# Reading the interface between a minibinder and an excisionase-family domain

The starting design is a 92-residue minibinder that cannot be placed with confidence on its target, an excisionase-family DNA binding domain from Actinomyces.

Target sequence: MGVGAVSASVQERELARLVRAVEALADRVERLEGLLVSGAVEAPRTLSVDEVVRLTGAPRRMVLAAIRTGALPAVEVGERTRLVRPQDLDMWLERLERRSVDAA

Starting design: SQEEEDERLARWARNEMDKEDIVRLLKNDDARALEGAERDLGLKPSDIFFIDVGIDHKKNEIEFNIRYRKDGKKEDVYVTMSPDALRRFRAQ

A model of the two together, with the target as the first chain:
Amino acid sequence: MGVGAVSASVQERELARLVRAVEALADRVERLEGLLVSGAVEAPRTLSVDEVVRLTGAPRRMVLAAIRTGALPAVEVGERTRLVRPQDLDMWLERLERRSVDAA
Amino acid sequence: SQEEEDERLARWARNEMDKEDIVRLLKNDDARALEGAERDLGLKPSDIFFIDVGIDHKKNEIEFNIRYRKDGKKEDVYVTMSPDALRRFRAQ
Repeated sequence: MGVGAVSASVQERELARLVRAVEALADRVERLEGLLVSGAVEAPRTLSVDEVVRLTGAPRRMVLAAIRTGALPAVEVGERTRLVRPQDLDMWLERLERRSVDAA
Repeated sequence: SQEEEDERLARWARNEMDKEDIVRLLKNDDARALEGAERDLGLKPSDIFFIDVGIDHKKNEIEFNIRYRKDGKKEDVYVTMSPDALRRFRAQ
């Protein structure tokens, strides 16, 4: 009745559906990667030291010491400007929070 | 507001004070070096390679972080001055 014919053409259809599902997943991964890259590029913000202080409430001298030691990465532009990337600030704050929790 | 005026003053200092101005500021009696640091370091303008200026609104102080070379080593000093003192310094 169709059991034998169903097995061969059903396998081809199942493979095609799997290929399409893999392609759809790859498209979703590529879309997510594009959003991450586009979000970072479209909102590539750097923070001044003053903005870091305002956002965090940390003492300015603490922020500057962290930059000097490399704990908070910053780019020096010319002779007067330091720029901090938001992701580097987030990592620094996470380290400070861990220290606060582990102060025993 | 006063905070906005003080922020503009700090921005002016960051953008407009040159290395000769910084050397003169380091000798000014109204400038306060942090905990045991010397503010009269005998620096020449050519010793200075980075100038950071900001404001600490909690303390109402203009804060200078000056990076310099001395004896082949990179060092820094942290000096503060009240907004009013910095305005007087600028007027000179």

All structures and binding changes here come from computational prediction, not from laboratory measurement. Each design is made from the current lead, the best so far, and compared with it. Residues belong to the binder unless marked as the target's.

## Isoleucine in place of Asp18

Problem: Asp18 lies in a loop, with no reliable contacts to go by. What does isoleucine do here?

Solution: Predicted binding is weaker. The binder's placement remains uncertain, so contacts cannot explain the drop. The starting design stays the current lead.

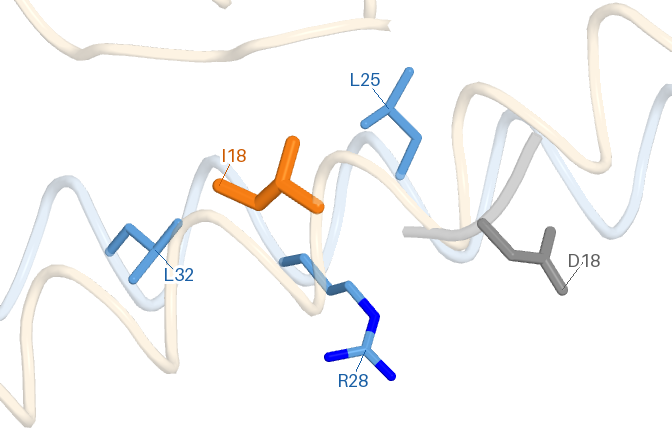
Isoleucine (orange) in place of Asp18 (gray), with the old binder overlaid on the new pose and target Leu25, Arg28 and Leu32 in blue. Each close-up shows one of several predicted models, with close polar atoms joined by dashes; the description keeps to bonds found in a majority of the models.

## Histidine in place of Arg14

Problem: Arg14, in the first helix, likewise has no dependable partner. How does histidine fare?

Solution: Computed binding goes up, and this design becomes the current lead. The binder now has a defined pose, with His14 resting against target Arg80 and forming hydrogen bonds to it that involve the backbone. Removing a positive charge beside that arginine probably eases the approach.

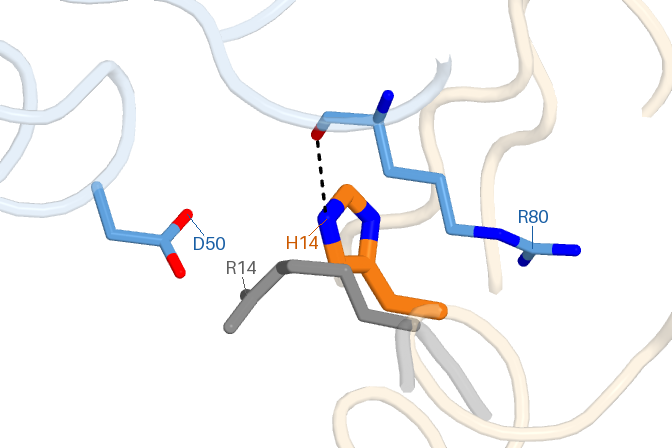
Histidine in place of Arg14, with target Asp50 and Arg80.

## Tyrosines in place of Phe49 and Glu63

Problem: Phe49, in the first strand, grazes target Glu79. Glu63, in the second, forms a salt bridge with target Arg61. What if both become tyrosine?

Solution: Predicted affinity falls sharply, and neither edit is kept. The binder no longer settles into a reliable pose. Losing the salt bridge may contribute, but the two edits cannot be judged separately.

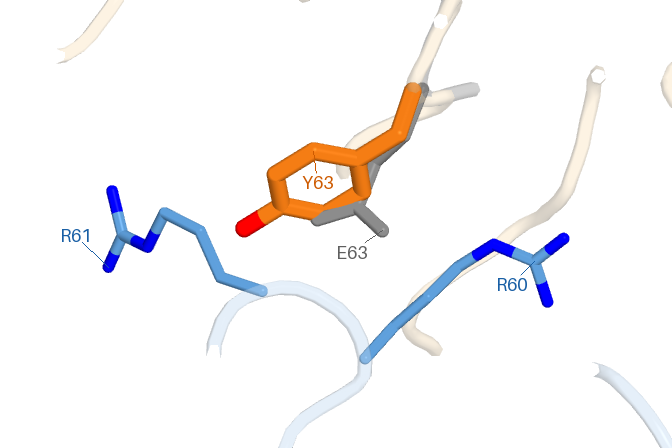
Tyrosine in place of Glu63, with target Arg60 and Arg61.

## Alanine in place of Asp76

Problem: Asp76, in the third strand, makes a salt bridge with target Arg68. What follows from trimming it to alanine?

Solution: Predicted binding is much stronger, and the edit is carried forward. Ala76 lies against target Arg68, and the pose shifts. Phe50, Asp52 and Asn65 reach target Leu64, while Phe50 leaves target Glu76, Glu79 and Thr81. The smaller side chain may allow a fit that is worth more than the salt bridge.

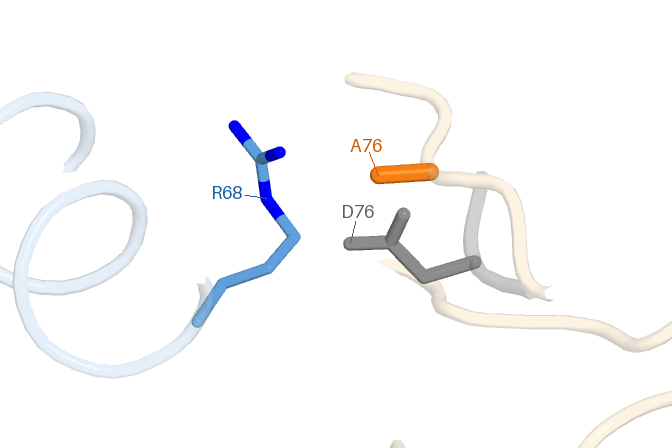
Alanine in place of Asp76, with target Arg68.

## Tryptophan in place of Glu16

Problem: Glu16, in the first helix, only brushes target Arg80. How does a large tryptophan ring compare?

Solution: Computed binding goes down, so Glu16 stays. Trp16 finds no lasting contact with the target. The glutamate may offer a loose electrostatic attraction to the arginine that the ring does not replace.

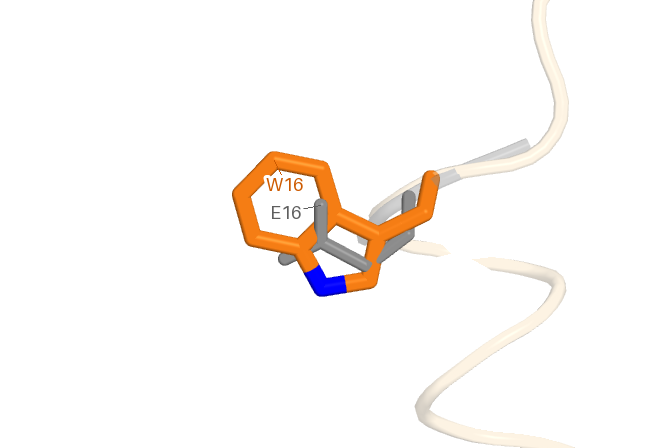
Tryptophan in place of Glu16, with no target residue near enough to show.

## Aspartate in place of Arg67

Problem: Arg67, in the second strand, lies against target Arg68, their positive charges close together. What does aspartate change?

Solution: Predicted affinity rises, and the edit joins the current lead. Asp67 forms salt bridges with target Arg68 and Arg82, which likely turns repulsion into attraction. Meanwhile Phe50 leaves target Leu64 and returns to target Glu79 and Thr81.

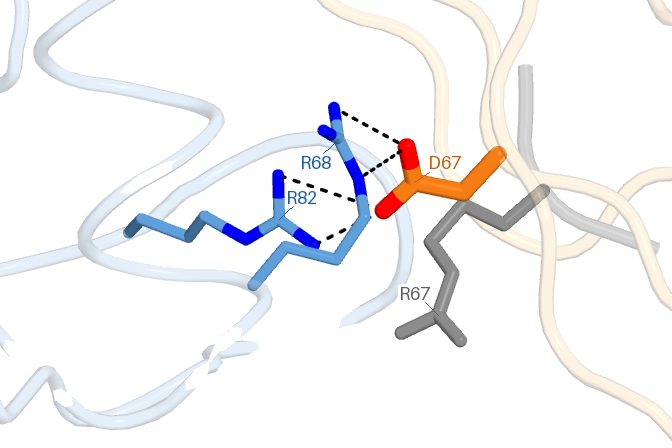
Aspartate in place of Arg67, with target Arg68 and Arg82.

## Serine in place of Asp18, tyrosine in place of Ala33

Problem: Of these loop residues, Asp18 skims target Arg80 and Ala33 has no persistent target contact. What happens with serine at 18 and tyrosine at 33?

Solution: Predicted binding is stronger, and both edits are kept. Ser18 still only skims target Arg80, and Tyr33 gains no steady partner. The contacts do not explain the gain, and neither edit can be credited alone.

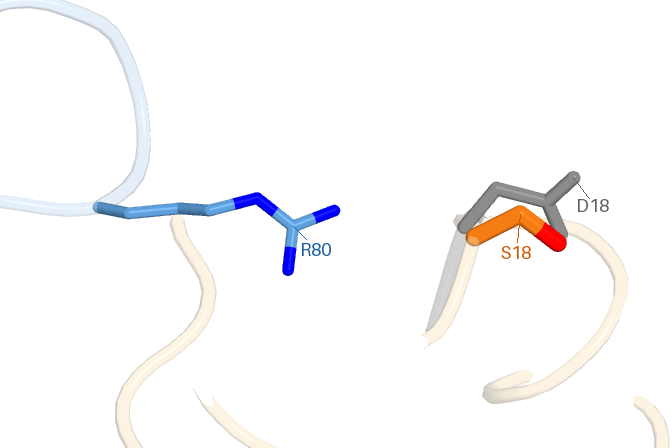
Serine in place of Asp18, with target Arg80.

## Glutamate in place of Ile51

Problem: Ile51, in the first strand, leans on target Arg80, and its backbone hydrogen-bonds to that of target Glu79. How does glutamate fare?

Solution: Computed binding goes down steeply, so Ile51 stays. Glu51 keeps the backbone bond and forms a salt bridge with target Arg80, but Phe50 loses its packing with target Glu76, as does Asp67 with target Arg68. Isoleucine's nonpolar, strand-favoring side chain probably seats this region better than a charge can.

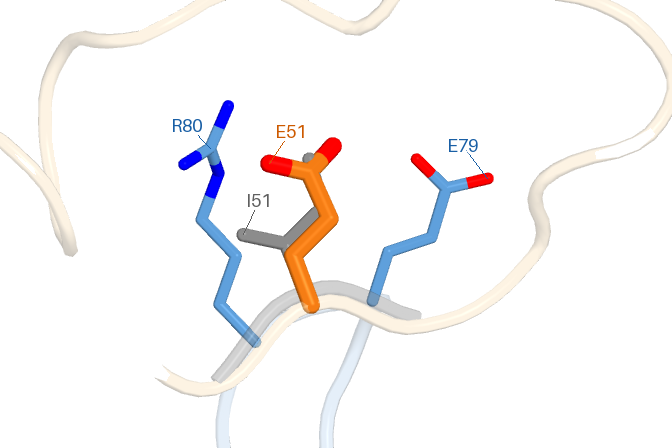
Glutamate in place of Ile51, with target Glu79 and Arg80.

## Tryptophan in place of Asn15, glutamate in place of Tyr78

Problem: Asn15, in the first helix, just reaches target Arg80, while Tyr78, in the third strand, rests on target Arg61. What do tryptophan at 15 and glutamate at 78 bring?

Solution: Predicted affinity is about the same, and the current lead stands. Trp15 lies against target Arg80, and Glu78 makes a salt bridge with target Arg61. Both edits may be neutral, or their effects may cancel.

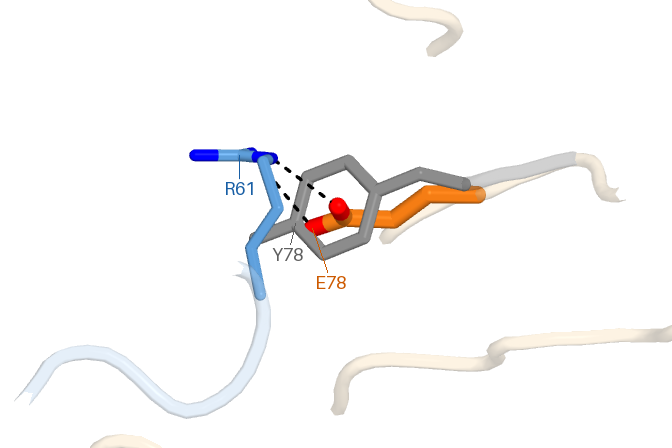
Glutamate in place of Tyr78, with target Arg61.

## Histidine in place of Phe49

Problem: Phe49 makes only glancing contact with target Glu79. What does the smaller, more polar histidine ring do?

Solution: Computed binding is essentially unchanged, and Phe49 is retained. His49 meets target Glu79 just as lightly, which suggests that neither ring contributes much to the interface.

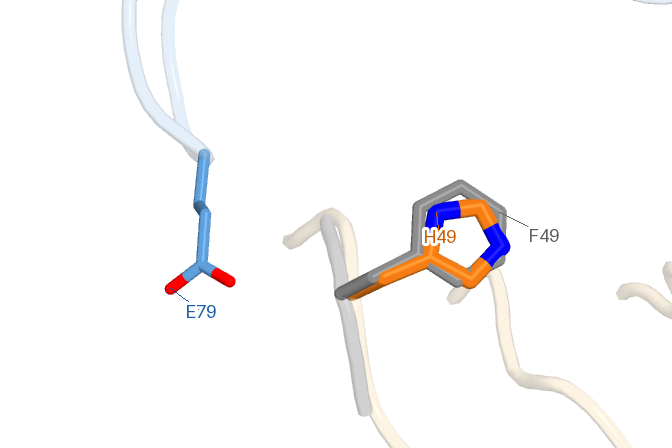
Histidine in place of Phe49, with target Glu79.

## Aspartate in place of Ile51

Problem: Ile51 pairs with the backbone of target Glu79 and presses against target Arg80. How does aspartate, shorter than glutamate, perform here?

Solution: Predicted binding is much weaker, and the edit is dropped. Asp51 keeps both contacts and adds a salt bridge with target Arg80, to which Asn15 also gains a backbone hydrogen bond. Phe50, however, again loses target Glu76. Extra polar bonds apparently cannot replace isoleucine's shape and preference for strands.

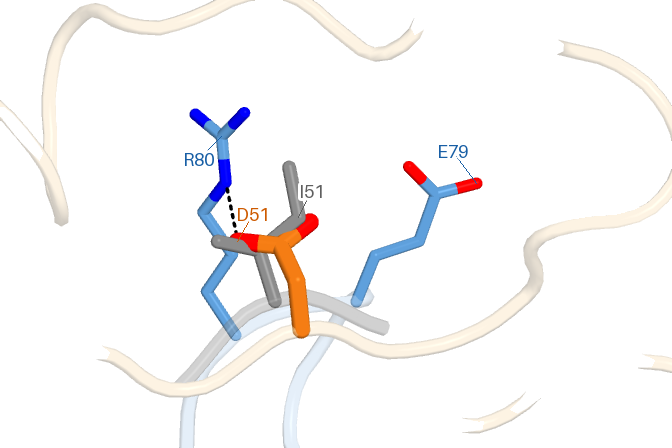
Aspartate in place of Ile51, with target Glu79 and Arg80.

## Threonine in place of Glu63, tyrosine in place of Asp67

Problem: In the current lead, Glu63 only grazes target Arg60. Asp67 sits against target Arg68 and makes salt bridges with it and target Arg82. What happens with threonine at 63 and tyrosine at 67?

Solution: Predicted affinity falls a long way, and neither edit is kept. Thr63 still grazes target Arg60. Tyr67 lies on target Arg68 and hydrogen-bonds to the backbone of target Leu64, while Phe50 trades target Glu76 and Thr81 for that leucine. The lost salt bridges are a likely cause, though the threonine may share responsibility.

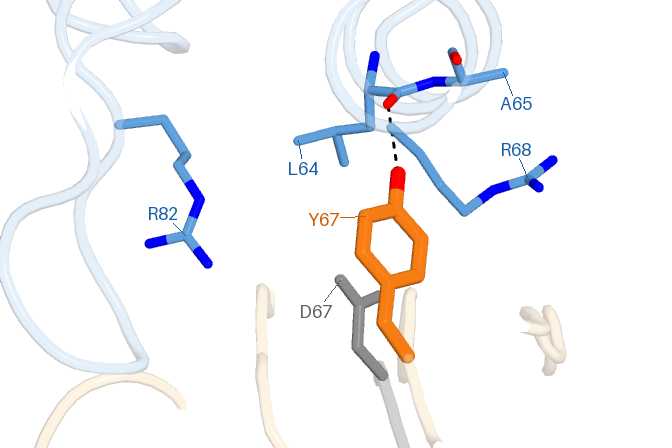
Tyrosine in place of Asp67, with target Leu64, Ala65, Arg68 and Arg82.

## Tyrosine in place of Phe49, proline in place of Ile51

Problem: Phe49 brushes target Glu79, while Ile51 bonds to that residue's backbone and leans on target Arg80. How do tyrosine at 49 and proline at 51 fare?

Solution: Computed binding goes down sharply, and the current lead stands. Tyr49 touches and hydrogen-bonds to target Glu76, but Pro51 scarcely reaches target Glu79 and Arg80, and Leu34 leaves target Arg61. The backbone bond is gone. Proline lacks an amide hydrogen and suits strands poorly, which plausibly explains the drop, although its effect is not isolated.

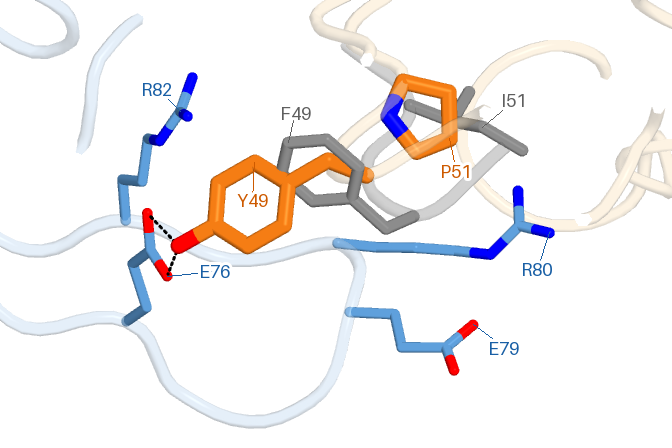
Proline in place of Ile51 and tyrosine in place of Phe49, with target Glu76, Glu79, Arg80 and Arg82.

## Tryptophan in place of Phe49, threonine in place of Ile51

Problem: Again Phe49 skims target Glu79, and Ile51 engages target Glu79 and Arg80. What about tryptophan at 49 and threonine at 51?

Solution: Predicted binding is far weaker, so both edits are dropped. Trp49 only brushes target Glu76, Glu79 and Arg82. Thr51 keeps the backbone bond but not the packing against target Arg80. Asn15 gains a backbone hydrogen bond to that arginine, and Phe50 loses target Glu76. This fits a need for nonpolar bulk at 51, though the tryptophan may also hurt.

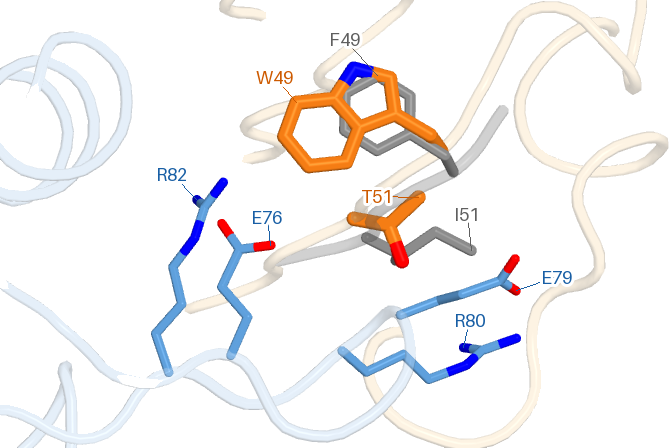
Threonine in place of Ile51 and tryptophan in place of Phe49, with target Glu76, Glu79, Arg80 and Arg82.

## Aspartate in place of Phe50

Problem: Phe50, in the first strand, sits among target Glu76, Glu79, Arg80, Thr81 and Arg82. What does aspartate do on this charged surface?

Solution: Predicted affinity falls steeply, so Phe50 stays. Asp50 forms a salt bridge with target Arg82 but brings its negative charge near target Glu76. Ile51 loses its backbone bond to target Glu79, and Asp67 its packing against target Arg68. The broad ring probably holds the neighboring contacts in position.

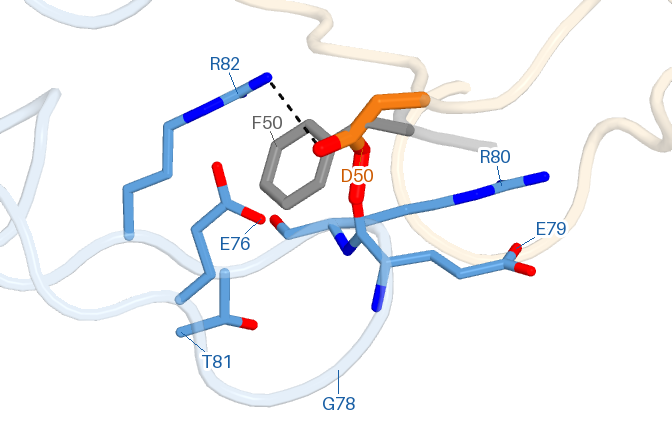
Aspartate in place of Phe50, with target Glu76, Gly78, Glu79, Arg80, Thr81 and Arg82.

## Histidine in place of Ile48

Problem: Ile48, in the loop before the first strand, has only a faint contact with target Glu79. How does histidine compare?

Solution: Computed binding goes down, and the edit is not kept. His48 rests on target Glu79 and hydrogen-bonds to it, Lys19 also closes against that glutamate, and Lys74 hydrogen-bonds to the backbone of target Arg68. Leu34, however, leaves target Arg61. That loss may outweigh the gains, but the contacts give no clear explanation.

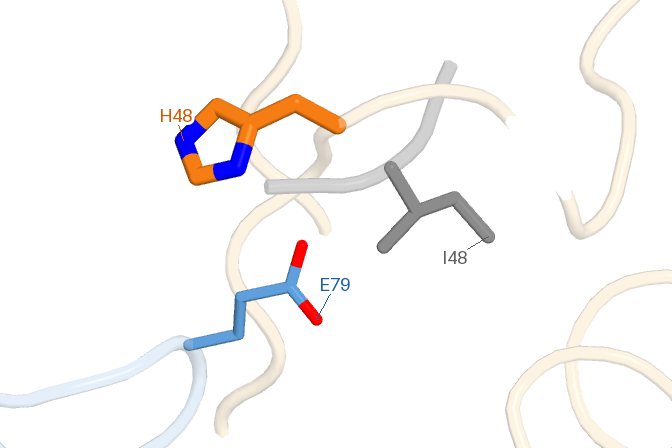
Histidine in place of Ile48, with target Glu79 and the old binder overlaid on the new pose.

## The best design and what this target wants

The best design has histidine in place of Arg14, serine in place of Asp18, tyrosine in place of Ala33, aspartate in place of Arg67 and alanine in place of Asp76. Its predicted binding is far stronger than the starting design's, and its interface is modelled with confidence.

Final design: SQEEEDERLARWAHNEMSKEDIVRLLKNDDARYLEGAERDLGLKPSDIFFIDVGIDHKKNEIEFNIDYRKDGKKEAVYVTMSPDALRRFRAQ

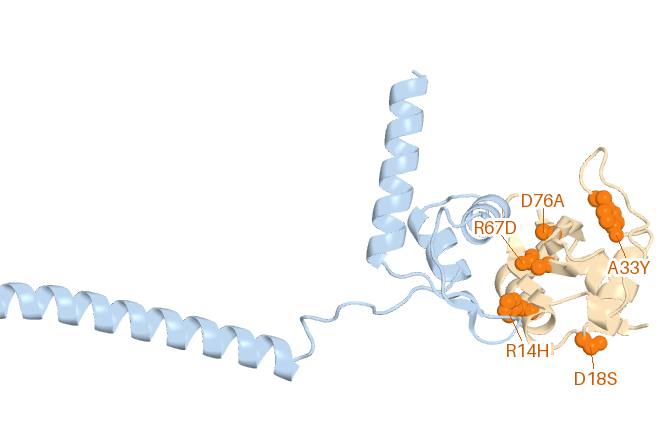
The final complex, with the target pale blue, the binder pale orange and the side chains that differ from the start as orange spheres.

The predictions favor nonpolar side chains at the center of this charged interface. Phe50 spreads its ring over the target's Glu76 and Glu79 to Arg82, while Ile51 pairs with the backbone of target Glu79 and lies against target Arg80. Nearby, His14 and the backbone of Met17 hold that arginine, and Lys19 makes a salt bridge with target Glu79.

Along the target's helical surface, the predictions favor an acid at 67, facing target Arg68 and Arg82, and a small, uncharged residue at 76. Asp52 pairs with target Arg60 and joins Asn65 on target Leu64, while Leu34 and Tyr78 rest on target Arg61, though none of these four is varied alone.

The predictions argue against arginine at 14 or 67, acids at 50, 51 or 76, tryptophan at 16 and histidine at 48, and probably against proline or threonine at 51. On this arginine-rich surface, they favor a new salt bridge only where it leaves the central packing and backbone pairing intact.